The target is a DUF402 domain-containing protein.

Target sequence: MNDLHVTIPLGGYTIAYYWLDRPYNLYFWRDQAGNYLASYFNIVKNTKFEDNMVIFEDLIIDVLALPNGEYFILDEDELPEPFETFEKGYAKGALETLLSSMDDVLTQTIAESESIYNHKRFIPLLEKG

Starting nanobody, numbered sequentially along the chain: EVQLVESGGGLVQAGDSLRLSCTASGRTRSIRAMAWFRQAPGKEREFVSVITTLVGIPDYADSVRGRFSISADSAKNTVYLQMNSLKPEDTAVYYCAVAKKPHPNYATVDQSKLHWGQGTQVTVSS

A model of the two together, with the target as the first chain:
Amino acid sequence: MNDLHVTIPLGGYTIAYYWLDRPYNLYFWRDQAGNYLASYFNIVKNTKFEDNMVIFEDLIIDVLALPNGEYFILDEDELPEPFETFEKGYAKGALETLLSSMDDVLTQTIAESESIYNHKRFIPLLEKG
Amino acid sequence: EVQLVESGGGLVQAGDSLRLSCTASGRTRSIRAMAWFRQAPGKEREFVSVITTLVGIPDYADSVRGRFSISADSAKNTVYLQMNSLKPEDTAVYYCAVAKKPHPNYATVDQSKLHWGQGTQVTVSS
């Protein structure tokens, strides 16, 4: 089951995916020809939707994933405390959850984003993270 | 802390081109996007263009798409905005901004989350 919310921002080729029940969200990038370029996951908590607005708490850690399967964990050096204790361990647990499911999430997202992009719907969401 | 220095503004005629640049210095490793916004007199500051720093993905406001082009030189921590076919309605103070994270829609982004330069004036006469 997928509590997925999707937005296509003005200017075209970033598709944002938000989940109410996952500790991450996703910015999915395609080039102008529709080729998959990269995925940017943000580690978050408490995602909710109110009044055309997606609200979440950003937990600093991000993951960049490339089409060849490589990924990079970003911004560990921006943490205000050791990763193991940051957010009482929640942030590290969230990263582990993402990494364990990332291949499946990306496979599904690639397939779904082709349908969404071709039908070009704009939902004006405000992001508060 | 990051500091942004814009340059390249000026007075030009409609139909002319102009190239803006913005150089970031200081704590630049955490920059994930560099953007241009503009503010015309009596109007709110609005998104113009953005480029992500890790993979170089550009985006544009609809009003400038096809006329403006953004690019980056990561070795110099510098972003450029090439503005072609300028119109009087492009007259504004152009601001460089940086974000610590990419955002899916800079037209609606919370601008208080960005770090701002001082701006450079672009004036396009008829």

All structures and binding changes here are computational predictions, and none has been confirmed by measurement.

## Variant 1: R32L+D59S

With R32L+D59S, predicted binding falls far below that of the starting design, our first baseline. Arg32 in CDR1 had a salt bridge to target Asp75 and a hydrogen bond to target Tyr40, while Asp59 in CDR2 only grazed the surface. The variant has no reliable binding pose. Losing the positive charge is a plausible cause, though neither substitution is tested alone.

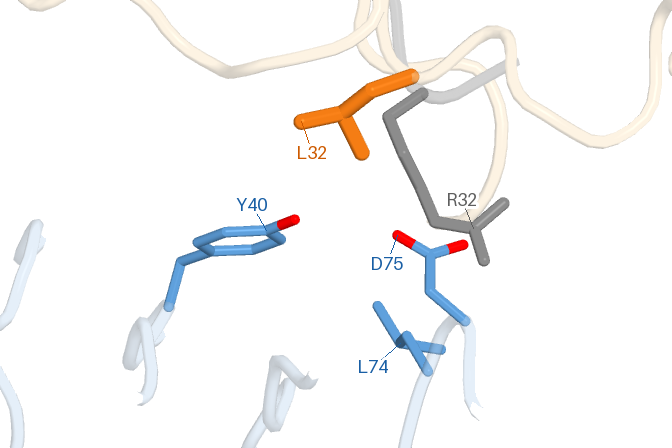
R32L beside target Tyr40, Leu74 and Asp75, with the old side chain gray, the new one orange and target residues blue. Throughout, dashed lines are the polar contacts of just the one model drawn; some don't hold up in repeat predictions, and the text doesn't count them.

## Variant 2: N105G

N105G in CDR3 weakens the modelled interaction. Asn105 had no stable target contact, yet with glycine the nanobody shifts, losing CDR3 packing against target Leu126 and Glu127 while gaining some through CDR2. Glycine's flexibility may unsettle the loop.

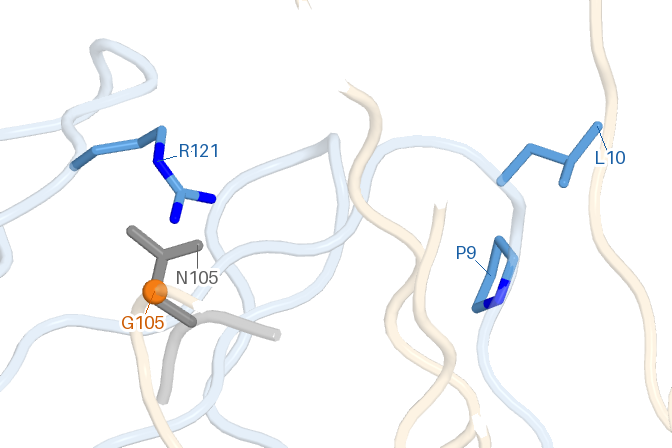
N105G with target Pro9, Leu10 and Arg121.

## Variant 3: K101H+P102R

Changing two CDR3 neighbours, K101H+P102R, sharply reduces predicted binding. Lys101 formed salt bridges with target Asp58 and Asp62, and Pro102 rested on the target's aromatic patch of Tyr27, Trp29 and Tyr40. No convincing pose remains. Histidine is mostly neutral and arginine brings charge to a largely nonpolar site, so either could be responsible.

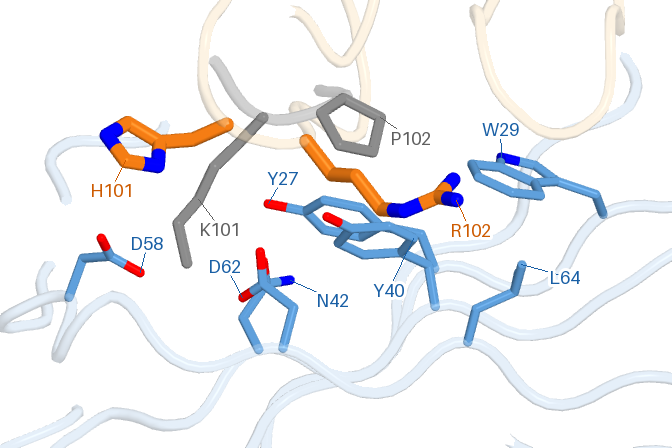
K101H+P102R laid onto the baseline pose, near target Tyr27, Trp29, Tyr40, Asp58 and Asp62.

## Variant 4: K101A

K101A alone makes the modelled interaction much weaker. Alanine cannot replace the lysine's salt bridges or its hydrogen bond to the backbone of target Ile60, and the nanobody again lacks a dependable pose. Lys101 appears to anchor CDR3 at this acidic site.

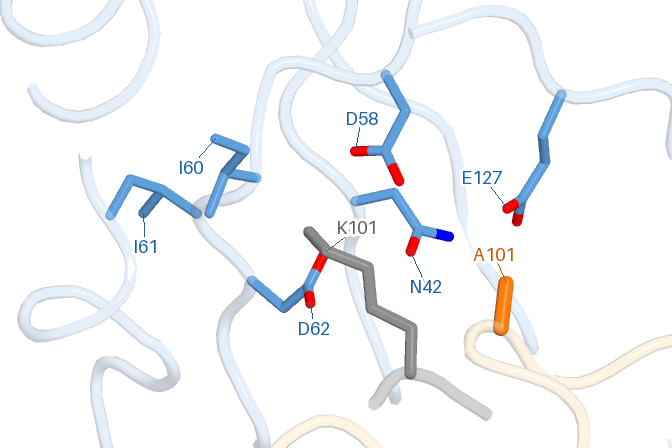
K101A with target Asp58, Ile60 and Asp62.

## Variant 5: R32K+T52I

R32K+T52I improves predicted binding and becomes the baseline. Lys32 keeps the salt bridge to target Asp75 and packing on target Tyr40, without arginine's hydrogen bond. Binder Arg29 also loses its bridge to target Asp77. In CDR2, Ile52 meets target Trp29 as threonine did. Its nonpolar surface may suit the ring better, but the credit belongs to the pair.

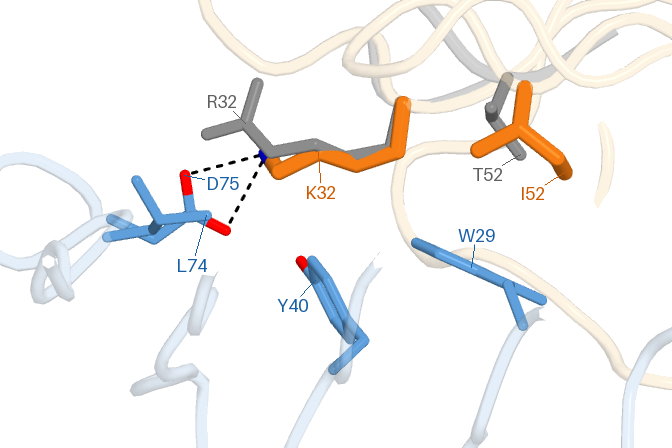
R32K+T52I with target Trp29, Tyr40 and Asp75.

## Variant 6: L54Y+D59P

Predicted binding is greatly reduced by L54Y+D59P in CDR2. Leu54 only brushed target Tyr40, Leu64 and Leu74, whereas tyrosine packs against them and reaches Val6 and Trp29. However, Pro59 finds no lasting contact, the pose moves, and binder Ile57 leaves target Trp29. Tyrosine's bulk or proline's backbone constraint may displace the loop.

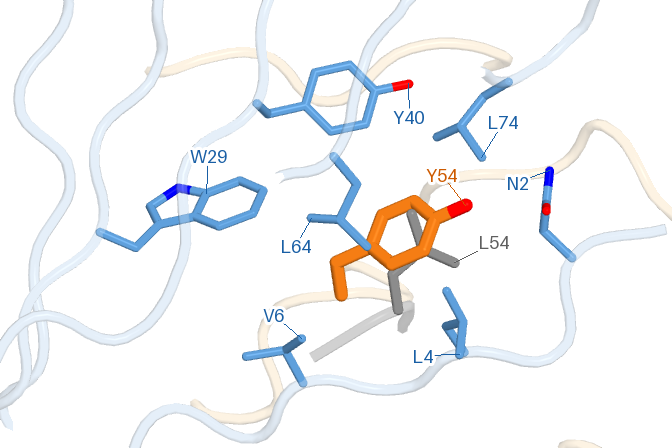
L54Y among target Val6, Trp29, Tyr40, Leu64 and Leu74.

## Variant 7: K32R+P104G

The modelled interaction gets weaker with K32R+P104G. The restored arginine still pairs with target Asp75. In CDR3, Pro104 lay against target Ala16, Tyr27 and Glu127, while glycine offers only a backbone hydrogen bond to Glu127. Lost packing and rigidity could explain the decline, though the arginine may contribute.

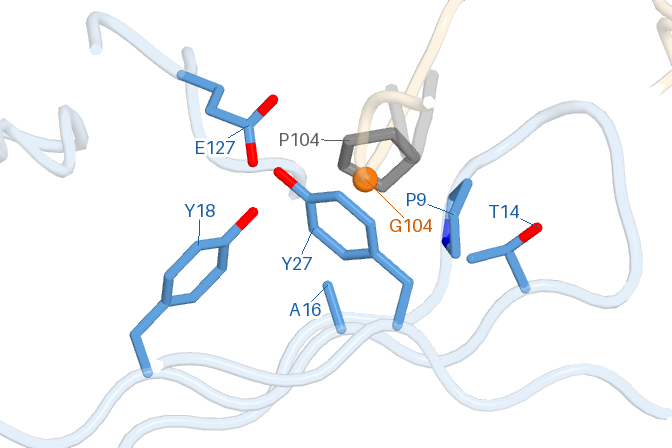
P104G with target Ala16, Tyr27 and Glu127.

## Variant 8: I52T+L54I

I52T+L54I leaves predicted binding essentially unchanged, so the baseline stays. Thr52 still touches target Trp29, and in a shifted pose Ile54 sits more closely against target Tyr40 and Leu64 than leucine did. The substitutions may each be neutral, or they may cancel.

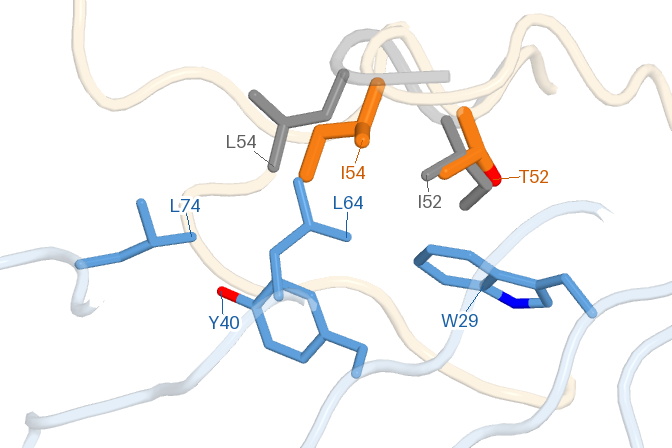
I52T+L54I with target Trp29, Tyr40 and Leu64.

## Variant 9: D59F

D59F strengthens the modelled interaction and is carried forward. Aspartate merely skimmed target Leu10, Gly11 and Gly12, whereas phenylalanine packs against target Gly12, Tyr13 and Trp29. The nanobody resettles, bringing its Pro58 onto target Ile8 and giving up some CDR3 packing. A nonpolar ring probably suits this aromatic surface better than a carboxylate, which prefers water.

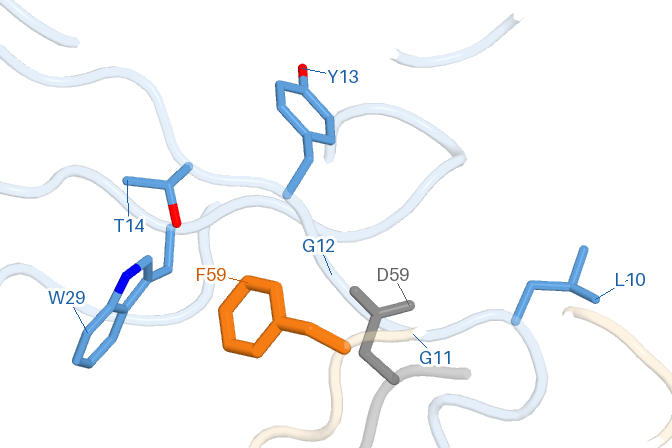
D59F with target Gly12, Tyr13 and Trp29.

## Variant 10: P102L

After P102L, predicted binding drops steeply. Leucine retains proline's contacts with target Trp29 and Tyr40 but misses Tyr27. Farther away, binder Pro58 and Arg65 lose hydrogen bonds to the target backbone at Gly12 and Leu10, suggesting that a poor fit here disturbs other parts of the interface.

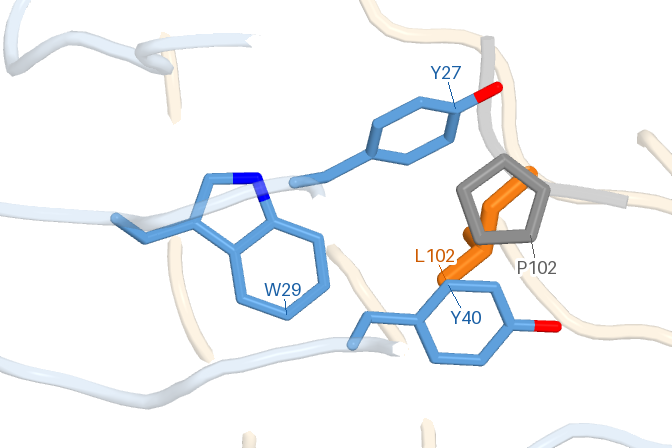
P102L with target Tyr27, Trp29 and Tyr40.

## Variant 11: F59Y

Adding a hydroxyl through F59Y reduces predicted binding. Tyrosine makes hydrogen bonds to target Tyr13 and Thr14, but the pose shifts and the ring no longer lies against target Gly12 and Trp29. The new polar contacts apparently do not repay the lost packing.

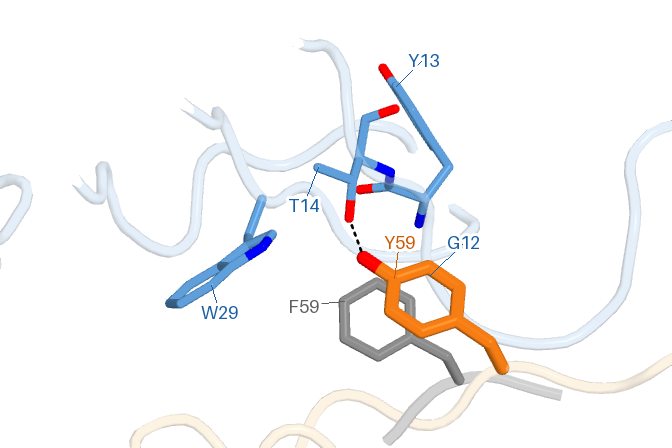
F59Y with target Gly12, Tyr13, Thr14 and Trp29.

## Variant 12: P102I+Y106W

With P102I+Y106W in CDR3, the modelled interaction gets stronger, giving a new baseline. Like proline, Ile102 reaches target Tyr27, Trp29 and Tyr40. Neither tyrosine nor tryptophan at binder position 106 holds a target contact, and binder Lys101 lets go of target Ile60 and Asp62. The contacts do not explain the gain, which could come from either substitution.

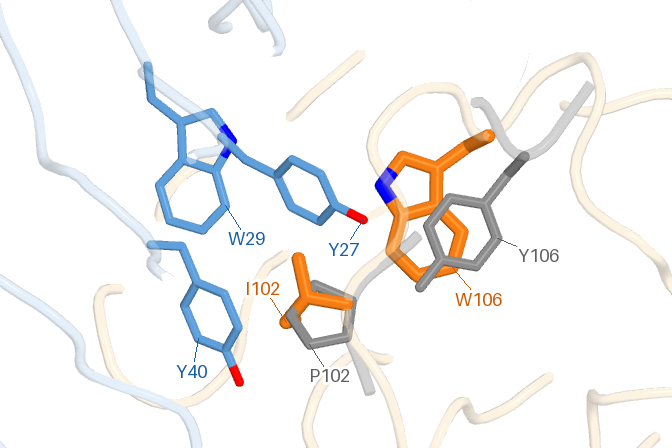
P102I+Y106W with target Tyr27, Trp29 and Tyr40.

## Variant 13: V55L+P58D

V55L+P58D in CDR2 causes a large reduction in predicted binding. Leu55 keeps valine's contact with target Leu64 and adds Leu66. Asp58, however, loses proline's packing on target Ile8 and its backbone hydrogen bond with target Gly12. That loss seems the likelier cause, although the larger leucine cannot be cleared.

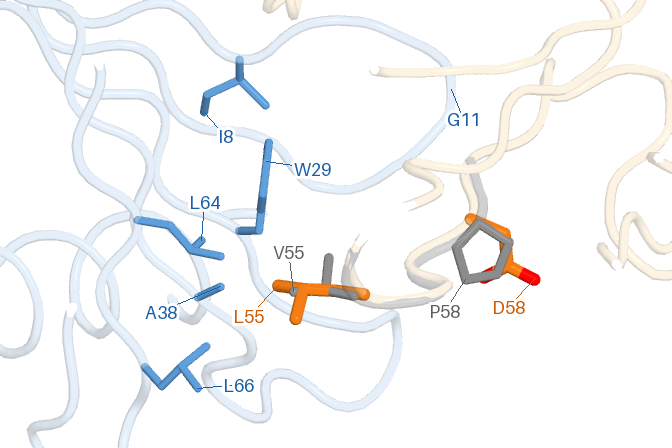
V55L+P58D with target Ile8, Leu64 and Leu66.

## Variant 14: L54F+P104A

Predicted binding holds about level with L54F+P104A, and the pair is not kept. Phe54 adds target Tyr40 to leucine's contacts with Leu64 and Leu74. Ala104 stays on target Tyr27 but trades packing on Leu125 for a backbone hydrogen bond to Glu127. Gains and losses may balance.

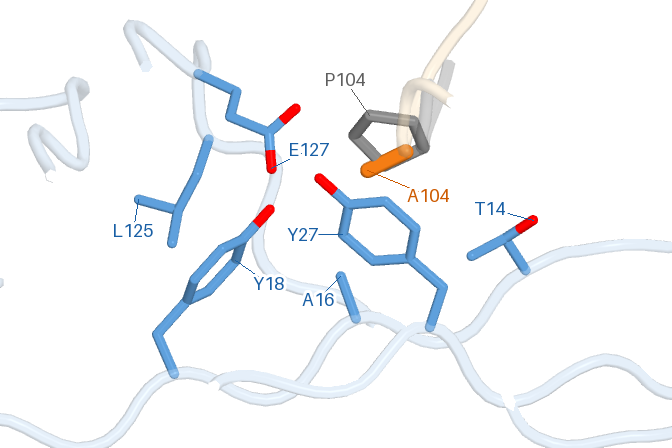
P104A with target Tyr27, Leu125 and Glu127.

## Variant 15: I102F

I102F leaves the modelled interaction far weaker. Phenylalanine touches target Tyr27, Trp29 and Tyr40 just as isoleucine did, so the contacts alone give no explanation. A large, flat ring may fit this space less comfortably than a compact, branched side chain.

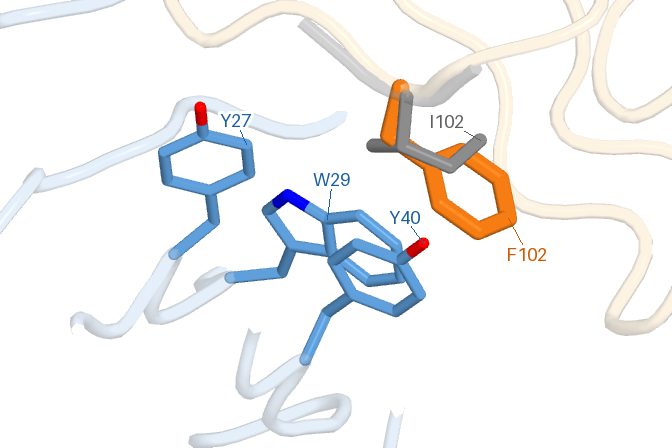
I102F with target Tyr27, Trp29 and Tyr40.

## Variant 16: I57R

With I57R in CDR2, predicted binding is heavily reduced. Isoleucine nestled against target Ile8, Trp29 and Leu37. Arginine keeps only Leu37 and adds a hydrogen bond to the backbone of target Arg30. As the pose shifts, binder Pro58, Phe59 and Tyr60 also lose contacts, suggesting that a long, charged side chain disrupts this hydrophobic stretch.

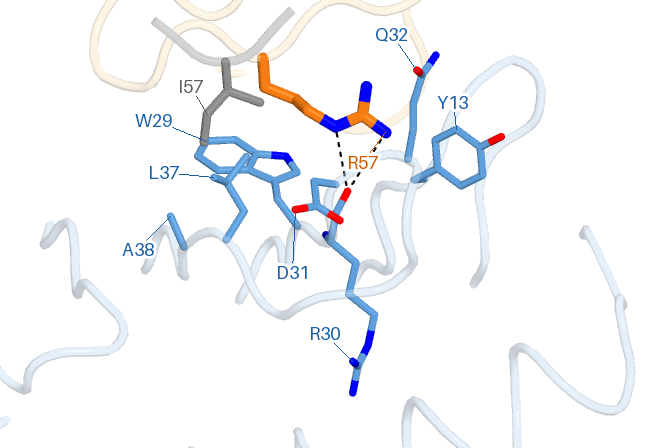
I57R with target Trp29, Arg30 and Leu37.

## The resulting design

The best design is variant 12, which carries R32K+T52I+D59F+P102I+Y106W. Its predicted binding is greatly improved over the start, and its interface is modelled with confidence.

Final sequence: EVQLVESGGGLVQAGDSLRLSCTASGRTRSIKAMAWFRQAPGKEREFVSVIITLVGIPFYADSVRGRFSISADSAKNTVYLQMNSLKPEDTAVYYCAVAKKIHPNWATVDQSKLHWGQGTQVTVSS

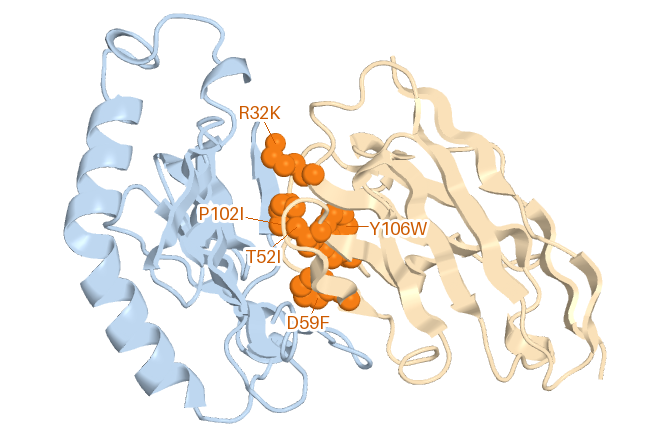
The final complex, with the target pale blue, the nanobody pale orange and side chains that differ from the start as orange spheres.

## What this target wants

The predictions favor nonpolar side chains around target Trp29, supplied here by binder Ile52, Ile57, Phe59 and Ile102. Positive charges complement them: binder Lys32 pairs with target Asp75, and binder Lys101 with target Asp58. Binder Pro58 and framework residues Tyr60 and Arg65 hold the target segment from Ile8 to Gly12.

Shape matters as well. Binder position 102 accommodates proline or isoleucine but disfavors leucine and phenylalanine, and position 59 prefers phenylalanine to aspartate or tyrosine. Position 54 seems more tolerant of different hydrophobic residues, though it is only changed in pairs.

The predictions argue against removing either positive charge, putting charge at binder position 57 (and possibly 58 or 102), and introducing glycine at 105 (and possibly 104). Extra hydrogen bonds are a poor trade on this surface when they cost well-fitted packing.